Interviewer: The target is antibiotic biosynthesis monooxygenase from Alphaproteobacteria: MPEAGEHLHIFATIRPKSEHFAEAKAALEQLVAPTLAEPGCHLFTVLENCDEPGLLHLFEIFDDEAAVAAHYAQDYTKAVFASYQAWLAAPVEIQHLATTSPISAEQFFL

The starting nanobody, numbered sequentially along its chain, is: EVQLVESGGGLVQAGGSLRLFCAASGFTVSIYPMAWLRQAPGKRREWVATIIVEVYTDYADSVKDRFTISRDNAKNTVSLQMNSLKPEDTAIYFCAREEFGSGGSGGLNPAYWGQGTQVTVSS

In silico complex, binder last:
Amino acid sequence: MPEAGEHLHIFATIRPKSEHFAEAKAALEQLVAPTLAEPGCHLFTVLENCDEPGLLHLFEIFDDEAAVAAHYAQDYTKAVFASYQAWLAAPVEIQHLATTSPISAEQFFL
Amino acid sequence: EVQLVESGGGLVQAGGSLRLFCAASGFTVSIYPMAWLRQAPGKRREWVATIIVEVYTDYADSVKDRFTISRDNAKNTVSLQMNSLKPEDTAIYFCAREEFGSGGSGGLNPAYWGQGTQVTVSS
């Protein structure tokens, strides 16, 4: 899939119902530690959109499609997605991205 | 390369059931949003169902409670179980890989979709 980059990058947009925002955010935050422990995960971070309150994003880096599939197969991931059918105002939007040039760890953590 | 091949279509009596299959190659179905679209003769293509990750599903109002979209990750396939079929369900059914910003009624223009499989429901 990505030929230009070495890893699969994911940008996800999550639009909770306003009454479920705190629950949706907390559920994502609980994924961070176990996801980062997965051997195929390089980055997993939860972001709030500063320009649009109530909108959440994920920025994720995995080895490849198999690593993402392994992440989705985890019970903790499935539990969050199952809750999201009741909590979200719109379906999760997922983009699969590749870099056009390598990113060093030093550039990433300035 | 990405390929999607639909199968399982045919002729069925109204009130009957049919299961469609979509075999995917060149990518892992479990990590992309996947959809079924359909197009009846003389009509515009319409969205039928979407599955995002294994558990999020959504359906067009006209098929809710009758159709079920599912995935078999081991076989890299997507299925559409169609129950209580009506003559209005007669169409060519297409499997599609959705991209960012597609899905629901706006998901009619996917970059990847198959040749389709014909479903004919007789009254």

Designer: All structures and binding effects here are computed, not measured.

Interviewer: If we swap in Arg97Thr and Phe100Tyr, does the binder hold on any differently?

Designer: Yes, its predicted hold weakens. In CDR3, Arg97 has no stable target contact, while Phe100 rests against the target's Gln95. The variant cannot be placed reliably, so the cause is unclear. The starting design remains our reference.

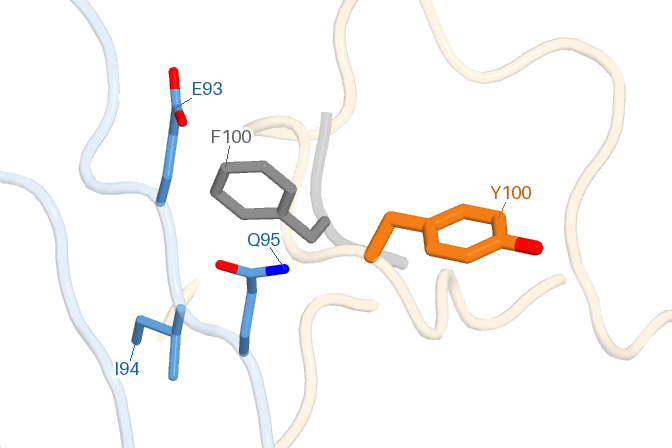
Phe100Tyr is shown near target Glu93, Ile94 and Gln95, with the old side chain gray, the new one orange and target residues blue. The close-ups each come from a single predicted structure, whose polar contacts are dashed; the text counts only contacts that most of the models share.

Interviewer: True or false: the Glu99Lys design and the reference bind about equally.

Designer: False; it is predicted to bind better and becomes the reference. Neither side chain touches the target consistently, so contacts don't explain the gain. Reversing the charge might suit nearby acidic target residues such as Glu93.

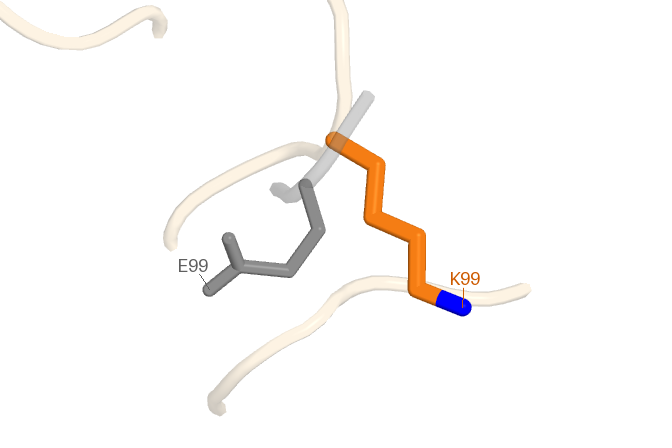
Glu99Lys is shown with no target residue close enough to draw.

Interviewer: Does binding rise after Phe27Leu and Tyr32Glu?

Designer: No, predicted binding falls sharply, leaving no trustworthy pose. In CDR1, Phe27 only grazes the target's Glu65, but Tyr32 hydrogen-bonds to it and packs against both it and target His96. A glutamate there could repel Glu65, though either swap may contribute.

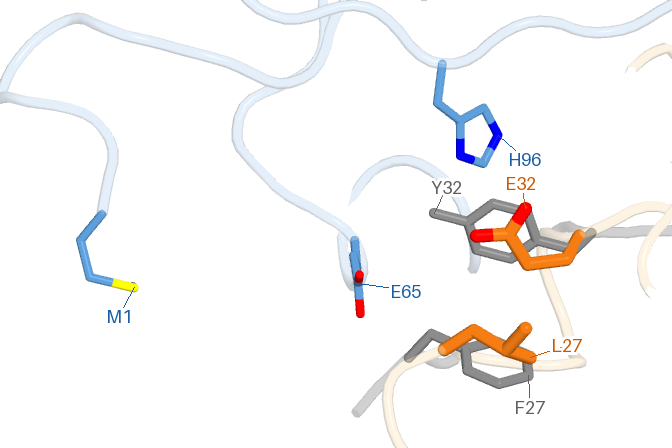
Tyr32Glu and Phe27Leu are shown with target Met1, Glu65 and His96.

Interviewer: With Phe27Val alone, would the complex be more or less stable?

Designer: Less stable, as modelled. The faint contact with target Glu65 disappears, and the binder's neighboring Thr28 loses its packing and backbone hydrogen bond to that glutamate. Position 27 may therefore influence how the loop sits.

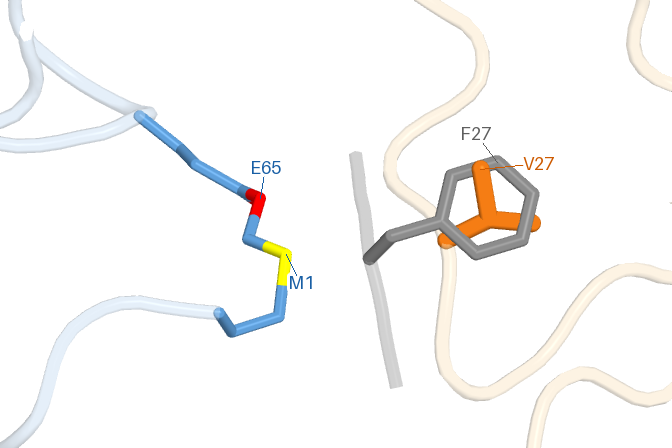
Phe27Val is shown with target Met1 and Glu65.

Interviewer: Do Val55Ala and Ser102Gly make the binder less effective?

Designer: No, more effective by prediction, and both join the reference. In CDR2, Ala55 keeps valine's contact with target Ala82 but gives up Phe81. Gly102 brushes target Pro91 and Val92, where serine had no lasting contact. The binder's Val53 leaves target Tyr72, while its Tyr56 gains a hydrogen bond to the Val92 backbone. Smaller residues may let the loops resettle.

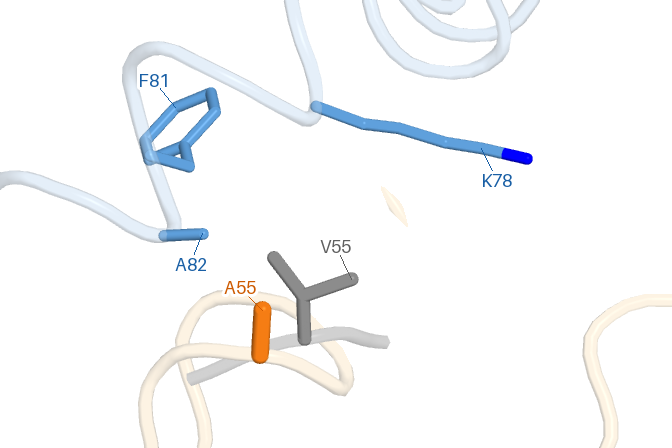
Val55Ala is shown with target Lys78, Phe81 and Ala82.

Interviewer: If we swap in Phe100Asn and Gly101Asn, does the hold change?

Designer: Not really; the prediction is about the same, so the reference stays. Phe100 packs against target Glu93 and Gln95, whereas Asn100 only skims Ile94 and Gln95. Position 101 trades a backbone hydrogen bond with target Val92 for packing on Glu93. The binder's Ala55 and Tyr56 lose contacts, but its Glu54 reaches target Lys78, so the changes may offset each other.

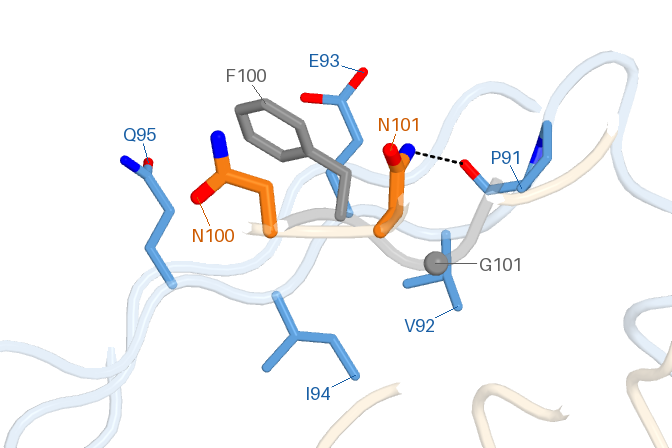
Phe100Asn and Gly101Asn are shown along target Pro91 through Gln95.

Interviewer: True or false: a design with Ile31Leu and Tyr56Phe matches the reference.

Designer: False; predicted binding is far worse, with no dependable pose. Ile31 nestles against the target helix at Glu65, Val68, Ala69 and Tyr72, and leucine branches differently. Tyr56 lies against target Tyr84, Gln85 and Val92, and phenylalanine lacks the hydroxyl to bond with Val92's backbone. Either swap could be responsible.

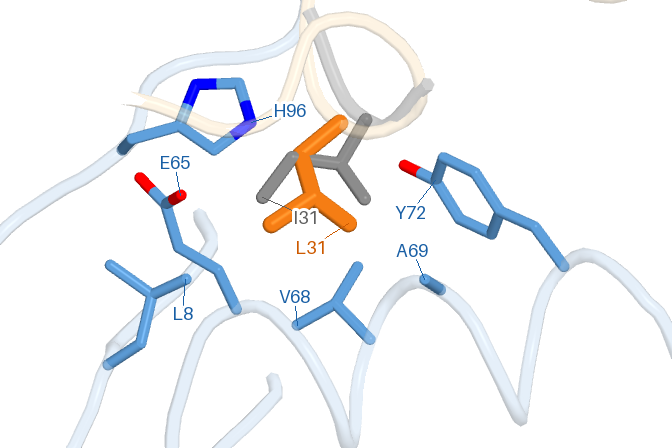
Ile31Leu is laid onto the earlier design's pose beside target Glu65, Val68, Ala69 and Tyr72.

Interviewer: Does binding rise after Phe27Tyr and Ser30Trp?

Designer: No, it is predicted to drop steeply. Position 27 still just grazes target Glu65, while Trp30 packs against target Ala69 and Tyr72, which serine hardly reached. The binder's Ile52 also gains target Val92. However, its Thr28 and Ala55 lose packing and its Tyr56 loses the hydrogen bond, suggesting that added bulk shifts the loops.

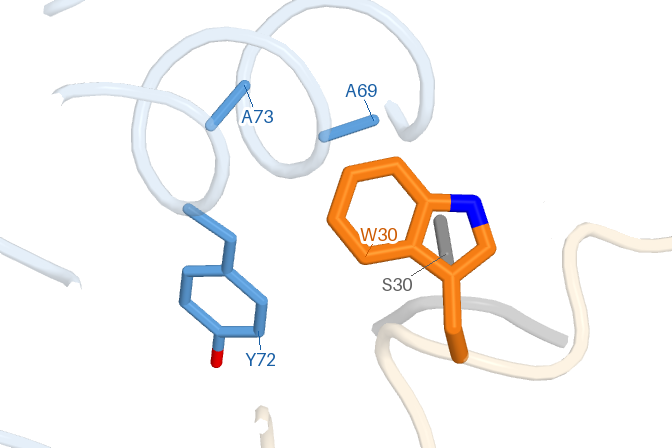
Ser30Trp is shown with target Ala69, Tyr72 and Ala73.

Interviewer: Would Tyr32Glu with Ala55Lys make the complex more or less stable?

Designer: Much less stable in the prediction, and its geometry is uncertain. The swaps remove the ring and hydroxyl that meet target Glu65 and His96, and put a long, charged chain where alanine sits against target Ala82. Both designs containing Tyr32Glu fare badly, though neither isolates it.

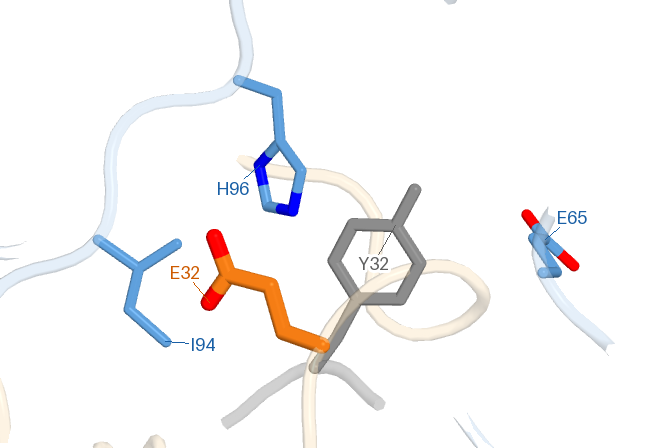
Tyr32Glu is shown with target Glu65, Ile94 and His96.

Interviewer: Do Tyr32Ser and Ala55Val render the binder less effective?

Designer: Yes, far less, as computed. Ser32 loses target Glu65 and scarcely reaches His96. Val55 regains target Phe81 and binder Val53 regains target Tyr72, but binder Tyr56 lets go of target Val92. Serine is uncharged, so losing tyrosine's contacts may be costly even without repulsion, although undoing Ala55 could also hurt.

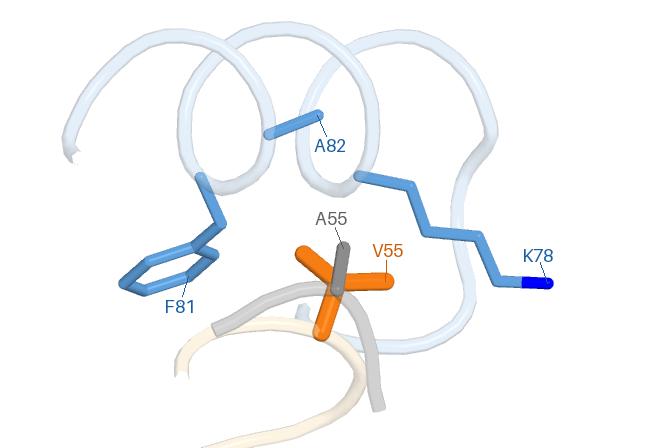
Ala55Val is shown with target Lys78, Phe81 and Ala82.

Interviewer: If we swap in Ile31Leu and Gly102Phe, does it hold on differently?

Designer: Yes, the predicted hold is much weaker, and no convincing pose emerges. Leucine may fit the target helix poorly, or phenylalanine may crowd the spot where glycine brushes target Pro91 and Val92.

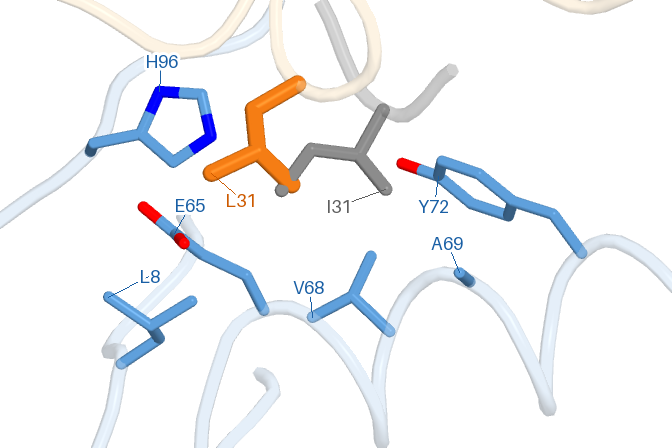
Ile31Leu is shown with target Glu65, Val68, Ala69, Tyr72 and His96.

Interviewer: True or false: Ile31Asn with Tyr56Phe leaves binding about equal.

Designer: False; the design is expected to bind far worse, and its placement is unresolved. Asparagine brings a polar amide to a largely nonpolar patch around target Val68, Ala69 and Tyr72, while binder position 56 again lacks its hydroxyl. Their effects can't be separated.

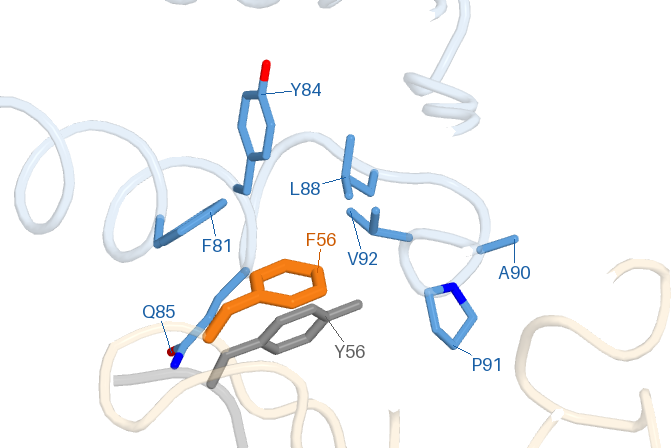
Tyr56Phe is shown with target Phe81, Tyr84, Gln85 and Val92.

Interviewer: Does binding rise after Gly101Met and Gly102Asn?

Designer: No, the prediction falls. Met101 packs against target Ile94 but loses glycine's backbone bond with Val92, and position 102 shifts its light touch from target Pro91 and Val92 to Glu93. Binder Tyr56 and Phe100 lose target Val92 and Glu93, respectively. The loop may follow this strand less easily with both glycines replaced.

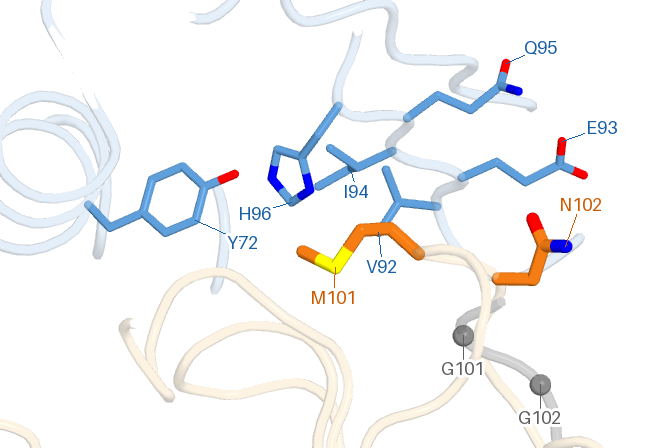
Gly101Met and Gly102Asn are shown near target Val92 through His96, with the old binder laid onto the new pose.

Interviewer: With Phe27Asn and Tyr56Asn, would the complex be more or less stable?

Designer: About equally stable as modelled, so neither is kept. Asn27 grazes target Glu65 as phenylalanine does. Asn56 keeps target Tyr84 and hydrogen-bonds to the backbone of Phe81 instead of Val92. Binder Ala55 loses its contact, but Val53, Glu54 and Phe100 gain target Tyr72, Lys78 and Ile94, respectively. Apparently neither aromatic ring is indispensable.

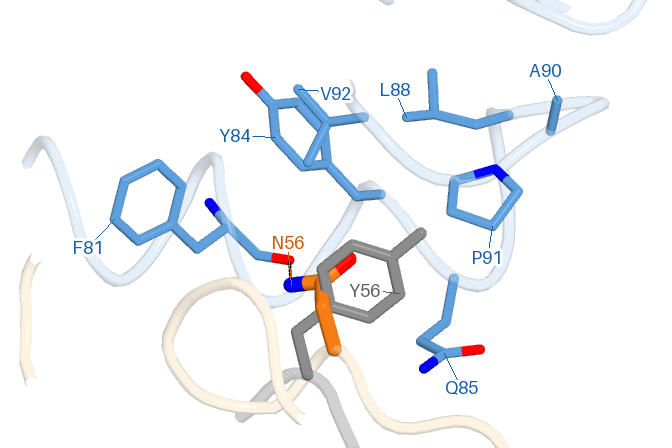
Tyr56Asn is shown with target Phe81, Tyr84, Gln85 and Val92.

Interviewer: Do Ile31Val and Asp58Asn make the binder less effective?

Designer: No, it is predicted to be more effective, and this becomes the reference. Val31 gives up target Tyr72 but keeps Glu65, Val68, Ala69 and its backbone bond to His96, perhaps because valine branches like isoleucine. Asn58 lightly meets target Gln85 and Pro91, where aspartate had no steady partner. Binder Phe100 also gains a backbone bond with target Ile94. Neither swap can take sole credit.

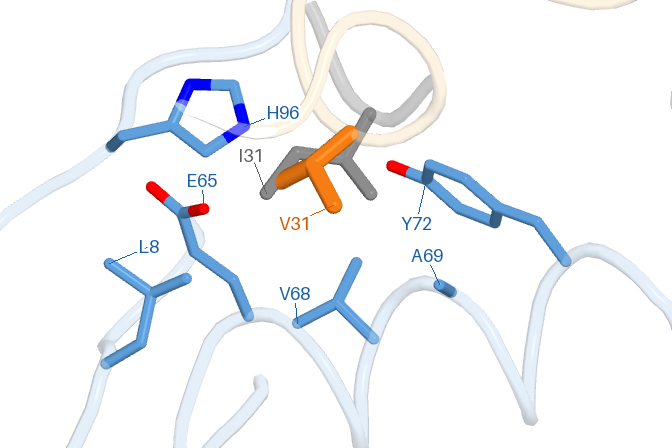
Ile31Val is shown with target Glu65, Val68, Ala69, Tyr72 and His96.

Interviewer: If we swap in Val53Ile and Thr57Ile, does the hold change?

Designer: Yes, the predicted hold improves, and both are kept. The longer Ile53 retains target Tyr72 and Phe81 and adds Lys78. Ile57 keeps threonine's backbone bond to target Gln85. In CDR3, Lys99 takes over Phe100's backbone bond with target Ile94 and its packing on Gln95, while Gly101 bonds with target Val92. Fuller packing and better strand pairing may both help.

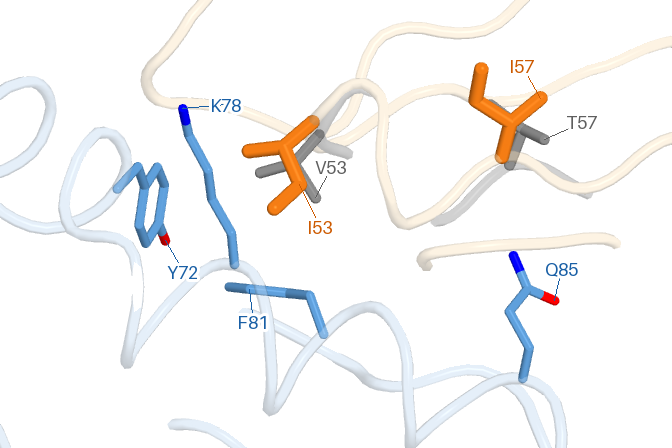
Val53Ile and Thr57Ile are shown with target Tyr72, Lys78, Phe81 and Gln85.

Interviewer: Which design is best overall?

Designer: The one carrying Ile31Val, Val53Ile, Val55Ala, Thr57Ile, Asp58Asn, Glu99Lys and Ser102Gly. It has a confidently modelled interface and is predicted to bind far better than the start: EVQLVESGGGLVQAGGSLRLFCAASGFTVSVYPMAWLRQAPGKRREWVATIIIEAYINYADSVKDRFTISRDNAKNTVSLQMNSLKPEDTAIYFCAREKFGGGGSGGLNPAYWGQGTQVTVSS

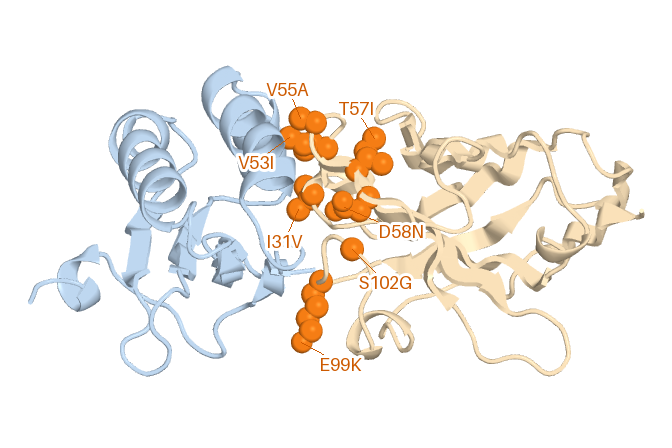
The whole final complex shows the target in pale blue and the binder in pale orange, with side chains that differ from the start as orange spheres.

Interviewer: What does this target want from a binder?

Designer: In CDR1, the predictions favor Thr28 and Tyr32 hydrogen-bonding to target Glu65, with a nonpolar, beta-branched residue at 31 against the helix. In CDR2, they favor isoleucines at 52 and 53 around target Phe81, a small residue at 55, and a side chain at 56 that can hydrogen-bond to the target backbone. In CDR3, they favor lysine over glutamate at 99, glycine at 102, and backbone pairing with target Val92 and Ile94.

They disfavor designs with valine at 27, tryptophan at 30, leucine or asparagine at 31, glutamate or serine at 32, or phenylalanine at 56 or 102. Apart from Phe27Val, those warnings come from paired swaps, so individual blame remains an inference.